The target was Pep a2 from Streptomyces.

Target sequence: MKTAAPCTYHLDVDVSPERAGQVRRILAAHLRHWGLETLVEPVGEGAELLLNAIDRHAVDKRAAIEMWWNGHHLITAVAEHDPDLRPDQDLRACLTRLAATSDGWGCCATAGGAKVIWFSRRARTGRHAVLIPVRPVPGLRTSLDLPRATPA

Starting minibinder sequence: MKAEDFENMSEEEGREFAEKLKREIDKAKSRKEWRELQHIKRLLLRFLFFKFGVVDIPFNISRR

Structure prediction before any mutation:
């Protein structure tokens, strides 16, 4: 059996207007390498939206970006470390735009407490498929909706 | 836990692990441990994503 590692990519960045454009180009290159050309623009757009929000509103400009590819969906996650960053009308507008251009999105956090906003896109790959079977998980109904009463 | 570790689990072991994480989410929610809740959500998302290729389960937490 060939052990194929899932496709993941991680990038740490100090956010600035110049870096958001650079990050967009870096993610595009990785998506093309994974054979995900159709995702280049929407993923770049979503990542840039989130990075620009961090740039406008966060005191701590450190961020991290991850992309996870499982052969069927790509998740792009942006983590930020500002303990004082709070939802406001501008951030909510950014999330509304993100939701309109993604197949799913959500919030979570790392073990270290970095707040993460992630969004997903479905795609078919031609070259670098991760061979993870897509299966319903019996007994796990829509339980990922389970903690809808999250305090976010 | 690394993605490689997920490949070595059986389907049954994977379902048990996911159910364990779901119970930990319920525990954290009932205890109002909101940071722990958010951390476990990430663990569960990542696990289901790579182990089962889950495609239709959104983590939407805007105000819900």
């Amino acid at each position: 059996m060939k052990t194929a590692a899932p496709c993941t990519y991680h990038l740490d960045v100090d956010v600035s207007p110049e870096r958001a454009g650079q990050v967009r180009r870096i993610l595009a290159a990785h998506l093309r390498h994974w054979g995900l050309e159709t995702l280049v623009e929407p993923v770049g757009e979503g990542a840039e939206l989130l990075l620009n929000a961090i740039d406008r509103h966060a005191v701590d400009k450190r961020a991290a970006i991850e992309m996870w590819w499982n052969g069927h969906h790509l998740i792009t996650a942006v983590a930020e470390h500002d303990p004082d960053l709070r939802p406001d009308q501008d951030l909510r507008a950014c999330l509304t735009r993100l939701a309109a251009t993604s197949d799913g999105w959500g919030c979570c956090a790392t073990a270290g407490g970095a707040k993460v906003i992630w969004f997903s896109r479905r795609a078919r790959t031609g070259r670098h498929a991760v061979l993870i079977p897509v299966r319903p998980v019996p007994g796990l109904r829509t339980s990922l909706d389970l903690p809808r009463a999250t305090p976010a | 836990m690394k993605a490689e570790d997920f490949e070595n689990m059986s389907e049954e072991e994977g379902r048990e692990f996911a159910e364990k994480l779901k119970r930990e989410i319920d525990k954290a929610k009932s205890r109002k441990e909101w940071r722990e809740l958010q951390h476990i959500k990430r663990l569960l998302l990542r696990f289901l994503f790579f182990k089962f290729g889950v495609v239709d389960i959104p983590f939407n937490i805007s105000r819900r």

All structures were predicted, and the effect of each swap was judged from a computed score of the interface rather than measured.

## Candidate 1: positions 38 and 49

Swapping glutamine 38 to methionine and phenylalanine 49 to asparagine gave a far poorer predicted binder than the starting design, which remained the parent. In the binder's third helix, Gln38 had rested against the target's Cys108 and Ala109, while Phe49 lay among Trp68, Trp69, Asn70, His73 and Ile75. The candidate could not be placed reliably on the target. Losing a ring from that largely nonpolar patch was a plausible cause, although the two swaps were not separated.

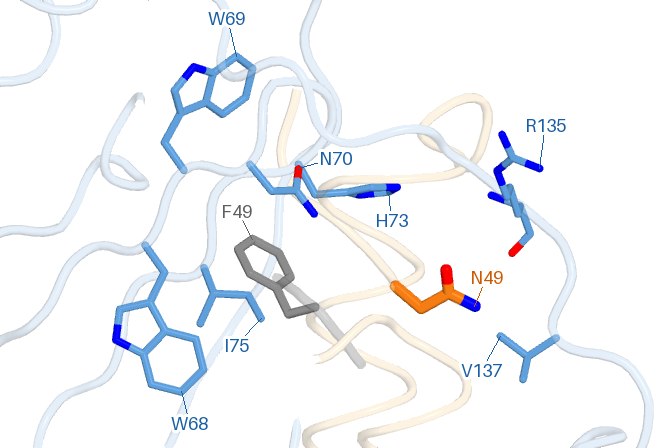
Phenylalanine 49 to asparagine is overlaid on the parent's pose near target Trp68, Asn70 and Ile75, with the old side chain gray, the new one orange and target residues blue. Only one of the repeated predictions is pictured each time, with dashes for its possible hydrogen bonds; the text follows the consensus of the predictions, so the two can differ.

## Candidate 2: positions 34 and 38

With tryptophan 34 changed to aspartate and glutamine 38 to glycine, computed binding went down sharply. The parent's Trp34 had no consistent partner, whereas Gln38 shared a backbone hydrogen bond with target Ala109. No dependable binding arrangement emerged. Glycine and aspartate both favor helices poorly, so the pair may have unsettled the third helix.

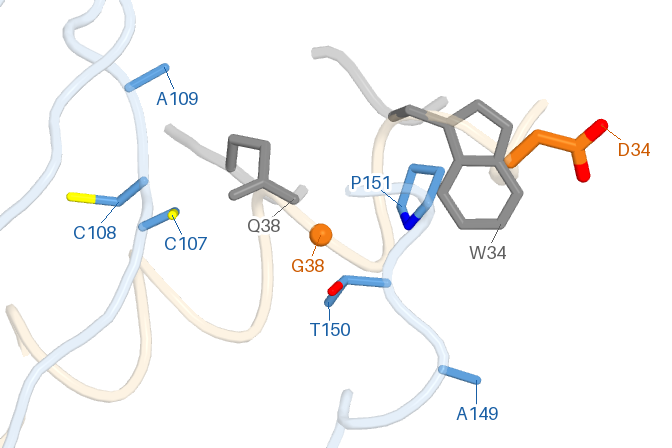
Tryptophan 34 to aspartate and glutamine 38 to glycine are overlaid on the parent's pose beside target Cys107, Cys108 and Ala109.

## Candidate 3: positions 15 and 50

The candidate combining arginine 15 to tryptophan with phenylalanine 50 to alanine was predicted to bind much more weakly. Arg15, in the binder's second helix, had touched target Val137, and Phe50, in the third, had covered Pro6, Thr8, Trp68 and Ile132. The new complex was too uncertain to show whether the added bulk or the missing ring mattered more.

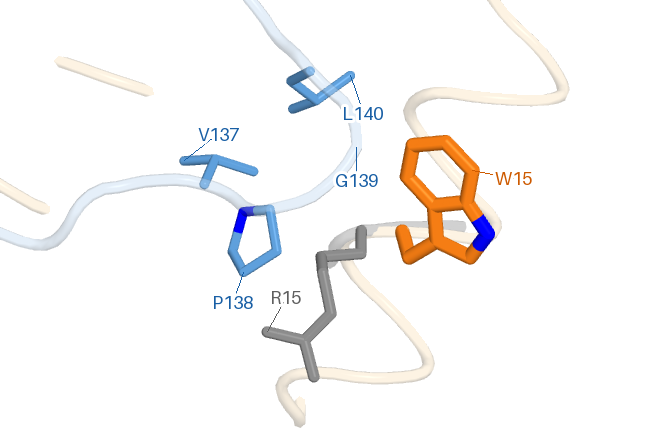
Arginine 15 to tryptophan is overlaid on the parent's pose near target Val137 and Leu140.

## Candidate 4: positions 34 and 50

Changing tryptophan 34 to valine and phenylalanine 50 to leucine left the design far inferior by the score, with no trustworthy placement. Leucine kept the binder's position 50 hydrophobic but lacked the flat face that had met target Pro6 and Trp68. Shape might therefore have mattered, though valine, a modest helix former, could also have contributed.

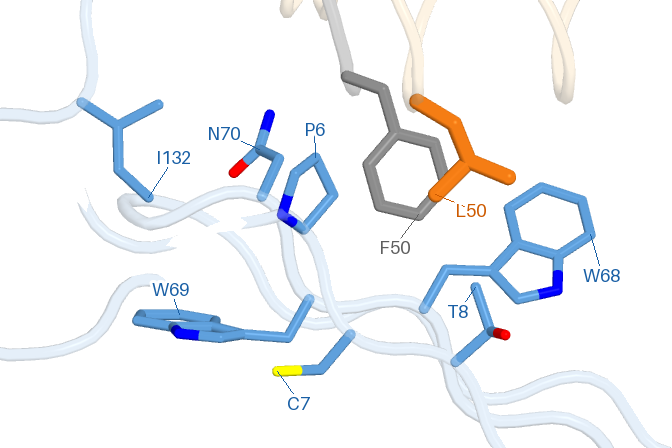
Phenylalanine 50 to leucine is shown with target Pro6, Thr8, Trp68 and Ile132.

## Candidate 5: positions 49 and 55

A much weaker binder was expected after swapping phenylalanine 49 to asparagine and valine 55 to threonine. Both original residues had leaned on target His73, Val55 doing so from the loop after the third helix. Making both polar probably reduced the nonpolar surface available for burial, but the modelled complex was too doubtful to reveal new contacts.

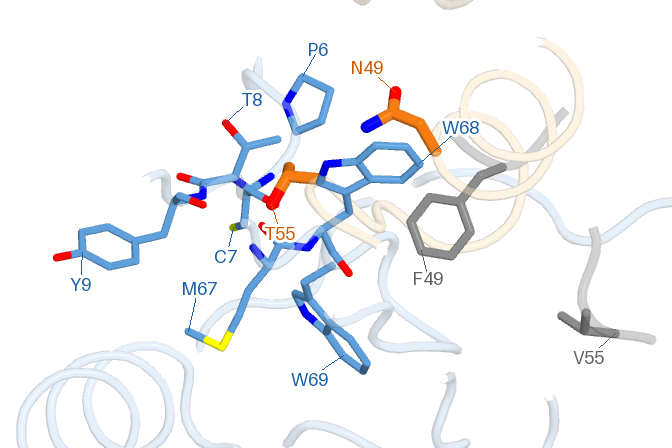
Phenylalanine 49 to asparagine and valine 55 to threonine are overlaid on the parent's pose, with target Pro6, Thr8, Trp68 and Trp69.

## Candidate 6: position 50

On its own, phenylalanine 50 to alanine sent computed binding steeply down. The binder no longer took up a well-defined position, and a methyl group could hardly have spanned the target surface from Pro6 to Trp68 as the ring had. This swap was thus sufficient to account for candidate 3, leaving the effect of the binder's Trp15 unknown.

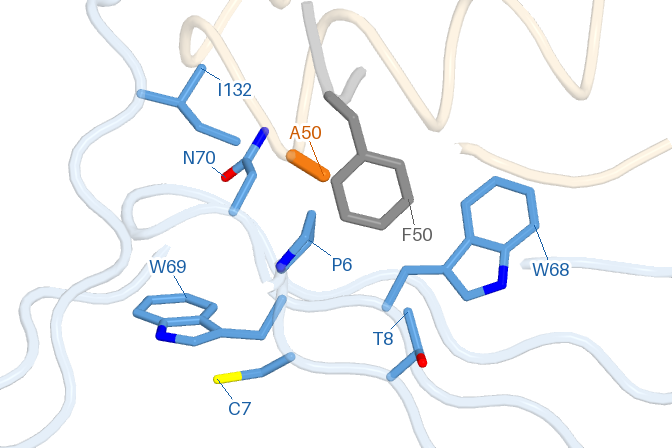
Phenylalanine 50 to alanine is overlaid on the parent's pose beside target Pro6, Thr8 and Trp68.

## Candidate 7: positions 39 and 50

Histidine 39 to valine, paired with phenylalanine 50 to asparagine, produced a far poorer predicted binder. The parent's His39 had lain against target Ala111 and hydrogen-bonded to its backbone, which a valine side chain could not do. Although no reliable complex was obtained, the result agreed with the alanine and leucine variants in suggesting that position 50 needed its ring.

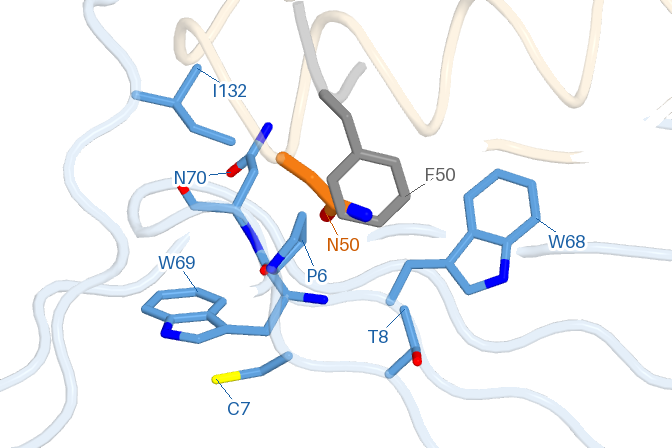
Phenylalanine 50 to asparagine is overlaid on the parent's pose near target Pro6, Trp68 and Ile132.

## Candidate 8: positions 35 and 38

With arginine 35 swapped to isoleucine and glutamine 38 to methionine, the design was predicted to bind more tightly and became the parent. The binder's Arg35 had lacked a stable contact, but Ile35 reached target Gly113. Met38 kept the contacts with target Cys108 and Ala109, including the backbone hydrogen bond, and added Cys107. Nonpolar side chains seemed to suit this stretch of small residues, though neither swap could be credited alone. The binder also shifted, giving up contacts between its Ala3, Arg15 and Arg42 and the target's Pro6, Val137 and Ala109, respectively.

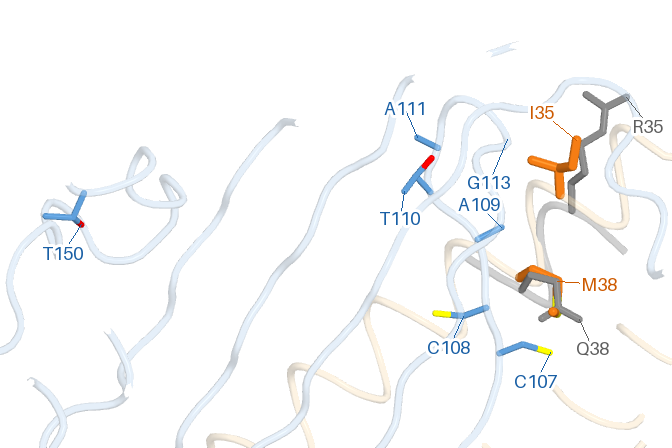
Arginine 35 to isoleucine and glutamine 38 to methionine are shown with target Cys107, Cys108, Ala109 and Gly113.

## Candidate 9: positions 38 and 39

Swapping methionine 38 to isoleucine and histidine 39 to asparagine made the candidate far inferior to the new parent by the score. These neighbors in the third helix had together covered the target from Cys107 to Ala111, and their replacements could not be positioned with confidence. Branched isoleucine may have fitted less well than flexible methionine, or the smaller asparagine may have covered too little of Thr110 and Ala111.

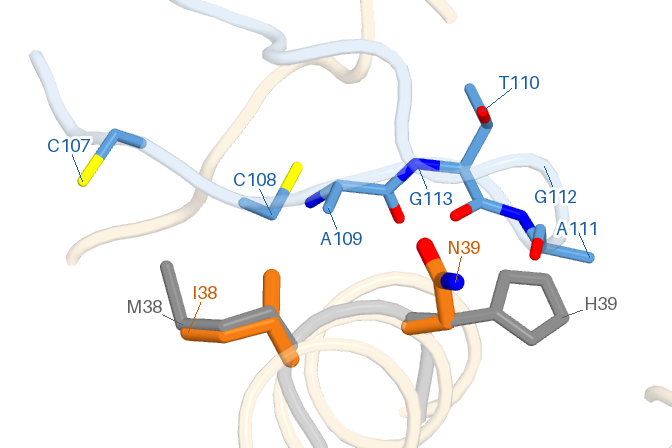
Methionine 38 to isoleucine and histidine 39 to asparagine are overlaid on the parent's pose along target Cys107 to Gly113.

## Candidate 10: position 49

The single swap of phenylalanine 49 to asparagine was expected to give a much weaker binder. The parent's ring had nestled among target Trp68, Asn70, His73 and Ile75, and without it no convincing complex formed in the prediction. Asparagine could in principle have kept the backbone hydrogen bond to Asn70, so lost packing was the likelier explanation, as it may have been in candidates 1 and 5.

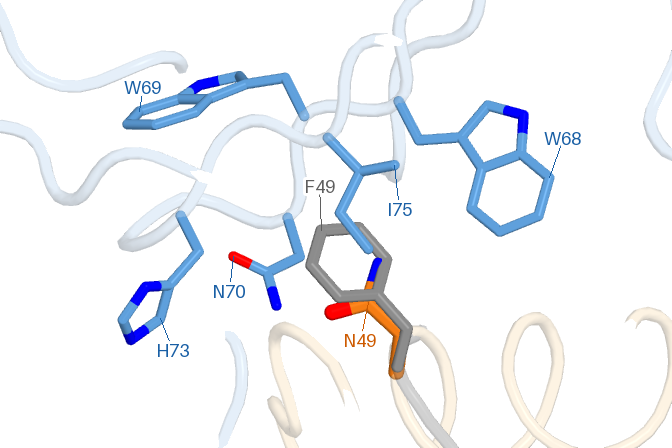
Phenylalanine 49 to asparagine is overlaid on the parent's pose among target Trp68, Asn70, His73 and Ile75.

## Candidate 11: positions 49 and 51

When phenylalanine 49 was changed to serine and lysine 51 to methionine, computed binding went far down and the binder's placement became uncertain. Its Lys51 had made no lasting contact with the target. Suspicion therefore fell mainly on serine, another small polar residue ill-equipped to cover target Trp68 and Ile75.

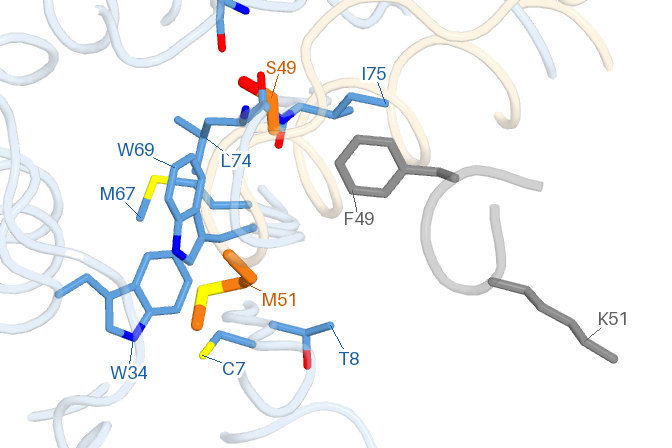
Phenylalanine 49 to serine and lysine 51 to methionine are overlaid on the parent's pose, with target Met67, Trp69 and Ile75.

## Candidate 12: position 58

Proline 58 to phenylalanine yielded a better predicted binder and was carried forward. Pro58, in the binder's C-terminal loop, had no regular partner, whereas Phe58 settled against target Trp118. As the pose shifted, the binder's Phe59 met target Gly104 and Trp118, and its Asn60 formed a backbone hydrogen bond with Trp105. The swap probably both supplied an aromatic surface and relieved proline's constraint on the backbone, letting the tail lie along a target strand.

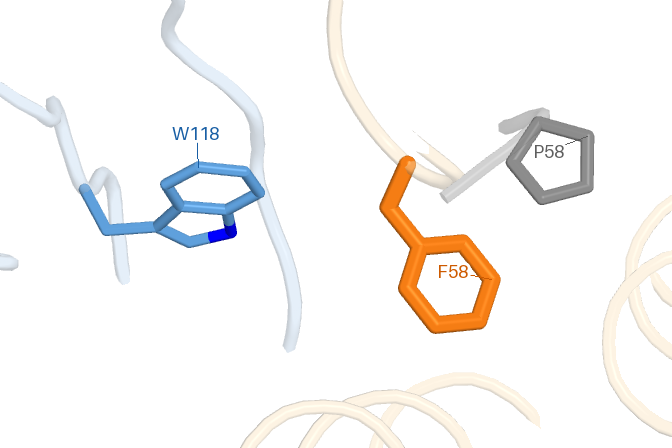
Proline 58 to phenylalanine is shown beside target Trp118, with the old binder overlaid on the new pose.

## Candidate 13: positions 38 and 46

The candidate carrying methionine 38 to leucine and arginine 46 to methionine was predicted to bind more weakly. In a shifted pose, the binder's Leu38 still touched target Cys108 and Ala109 but lost Cys107 and the backbone hydrogen bond to Ala109. Its Met46 retained arginine's contact with target Trp68 and added Val137. The visible losses thus lay at position 38, hinting again that branching fitted poorly there, although an effect of Met46 was not excluded.

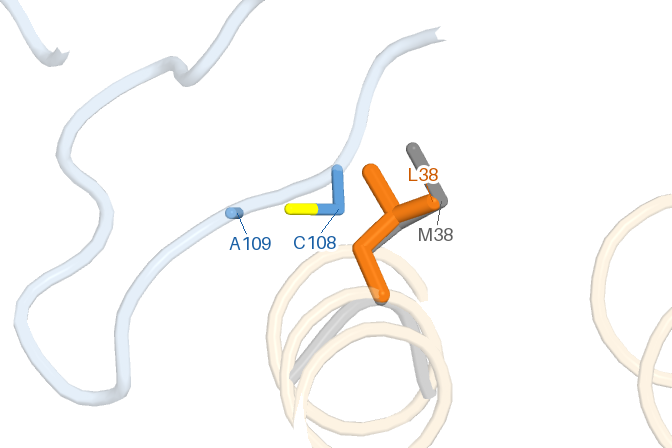
Methionine 38 to leucine is shown beside target Cys108 and Ala109, with the old binder overlaid on the new pose.

## Candidate 14: position 53

Changing glycine 53 to glutamine gave a design far inferior by the score. The binder's Gly53 sat just past the third helix and only grazed target Asn70 and His73, so lost contacts did not explain the result. A long side chain may have crowded this turn, but the prediction offered no firm structure against which to check that idea.

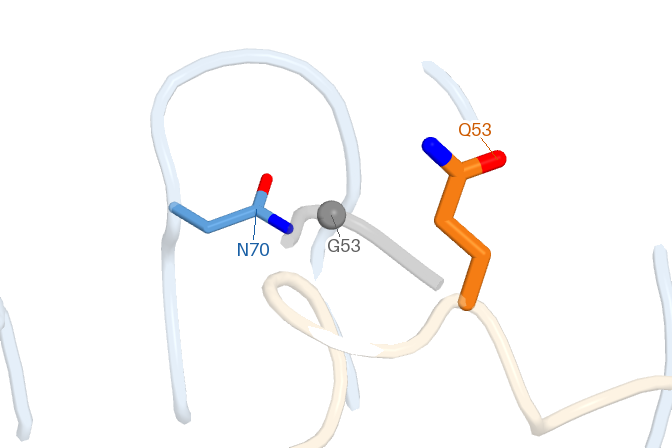
Glycine 53 to glutamine is overlaid on the parent's pose next to target Asn70.

## Candidate 15: positions 39 and 42

After histidine 39 was swapped to phenylalanine and arginine 42 to methionine, computed binding went down. The binder moved, its Phe39 keeping target Thr110 and Ala111 and gaining Pro147. Its Met42 kept Cys108 and reached Leu146, but could not reproduce arginine's salt bridge with target Glu66. The extra nonpolar contacts apparently did not make up for that charge pair, though the swaps were not tested separately.

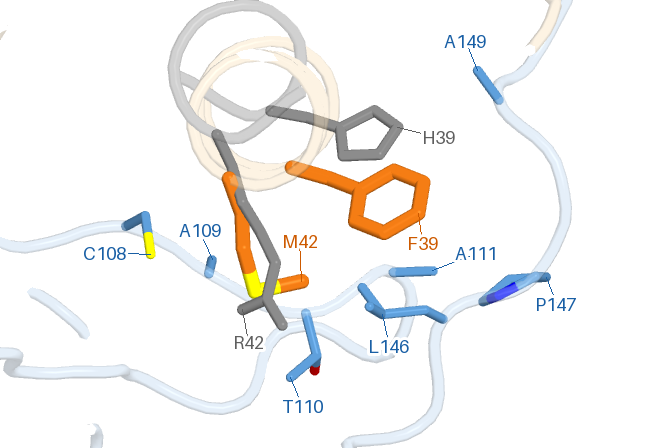
Histidine 39 to phenylalanine and arginine 42 to methionine are shown with target Cys108, Ala111, Leu146 and Pro147.

## Candidate 16: positions 39 and 45

Histidine 39 to threonine together with leucine 45 to isoleucine made a poorer predicted binder. Thr39 hydrogen-bonded to the target backbone at Thr110 and Ala111 but no longer packed against Thr110, and Ile45 kept target Trp118 while losing Trp68. The binder's Met38 also lost its backbone bond to Ala109, although its Ser62 gained bonds to target Ala99 and Asp103. Leucine's reach across both tryptophans may have been worth more than the new polar contacts.

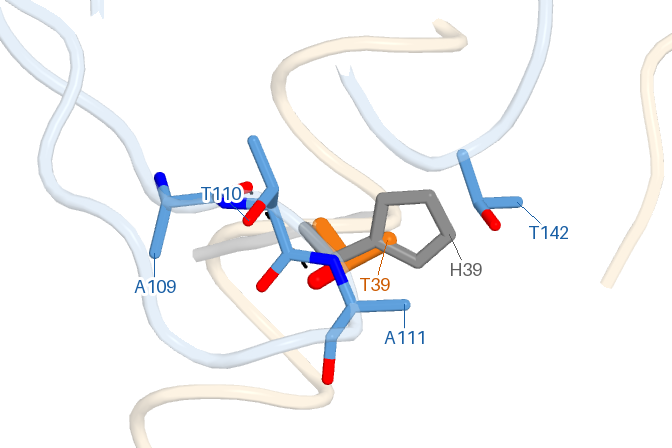
Histidine 39 to threonine is shown with target Ala109, Thr110 and Ala111.

## Candidate 17: positions 60 and 63

Swapping asparagine 60 to glycine and arginine 63 to leucine was expected to give a stronger binder, and this candidate became the parent. In the tail, Gly60 gave up asparagine's packing against target Trp105 but preserved the backbone hydrogen bond. Where Arg63 had found no steady partner, Leu63 lodged against target Leu91, Leu95 and Trp105, and its backbone bonded to Arg92. The binder's Leu45 and Val55 also gained contacts with Ile75 and Trp118, respectively. Leucine plausibly anchored the tail in a hydrophobic patch, perhaps helped by glycine's flexibility.

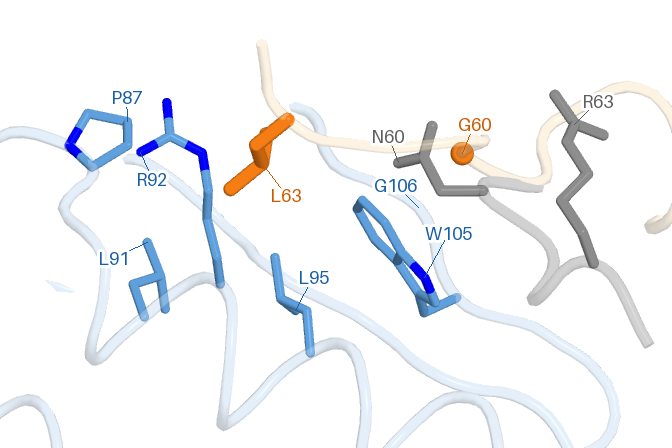
Asparagine 60 to glycine and arginine 63 to leucine are shown near target Leu91, Arg92, Leu95 and Trp105, with the old binder overlaid on the new pose.

## Candidate 18: positions 53 and 64

Glycine 53 to serine with arginine 64 to methionine left computed binding essentially unchanged, and the parent was retained. Ser53 formed a hydrogen bond to target Asn70, while Met64, like arginine before it, merely brushed Arg92. The binder's Leu63 lost its bond to Arg92, but its Arg31 was no longer close to the like-charged target Lys115. These small changes may have cancelled out, and position 53 appeared to have room for a short side chain.

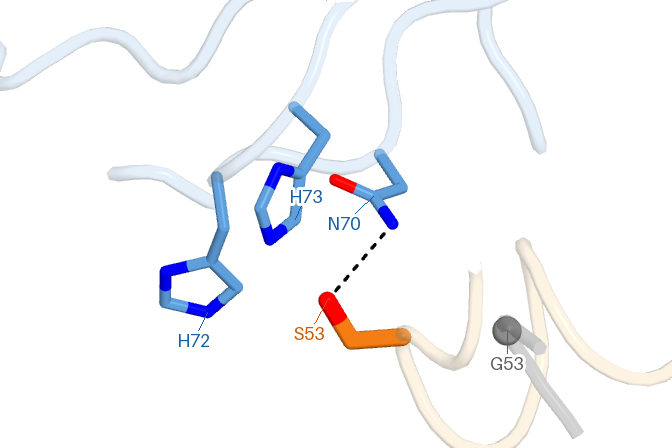
Glycine 53 to serine is shown with target Asn70, His72 and His73.

## Candidate 19: positions 49 and 52

With phenylalanine 49 changed to tryptophan and phenylalanine 52 to tyrosine, the design was predicted to bind far more weakly. Position 52 made no persistent contact in either form. Trp49 stayed against target Trp68, Asn70 and Ile75 and exchanged His73 for Trp69, but the binder's neighboring Phe50 lost Thr8, Trp68 and Asn70. The larger ring had probably displaced Phe50, although a contribution from tyrosine remained possible.

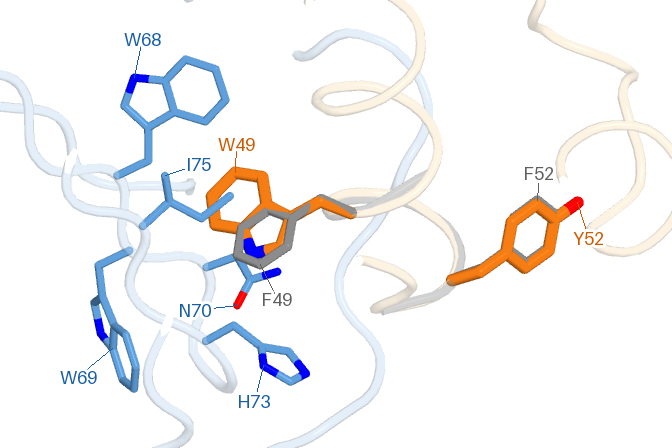
Phenylalanine 49 to tryptophan and phenylalanine 52 to tyrosine are shown near target Trp68, Trp69 and His73, with the old binder overlaid on the new pose.

## What the predictions favored

The best design was candidate 17, a far better predicted binder than the starting sequence, with a confidently modelled interface. It had accumulated Ile35, Met38, Phe58, Gly60 and Leu63.

Final sequence: MKAEDFENMSEEEGREFAEKLKREIDKAKSRKEWIELMHIKRLLLRFLFFKFGVVDIFFGISLR

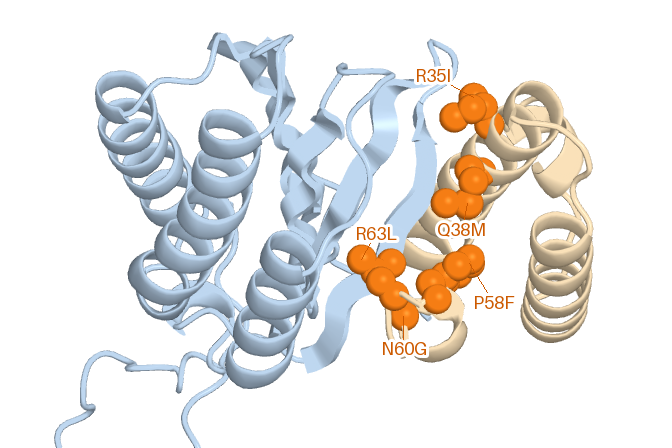
The whole final complex is shown with the target pale blue, the binder pale orange and the side chains that differ from the start as orange spheres.

The predictions favored a binder whose third helix presented phenylalanines at positions 49 and 50 to the surface around target Trp68. Along the same helix, the preferred design used Leu45 to span target Trp68, Ile75 and Trp118, positively charged Arg42 to pair with Glu66, and Ile35, unbranched Met38 and His39 to follow the target from Cys107 to Gly113, though the evidence for these came from paired swaps. The predictions also favored a hydrophobic tail, with Phe58 and Phe59 on target Trp118, a backbone bond from position 60 to Trp105, and Leu63 against Leu91 and Leu95.

The changes most clearly disfavored were small or polar residues at binder positions 49 and 50, and glutamine at 53, where glycine or serine was accommodated. Paired swaps further argued against tryptophan at 49, leucine at 50, glycine or branched side chains at 38, isoleucine at 45, and removal of the positive charge at 42.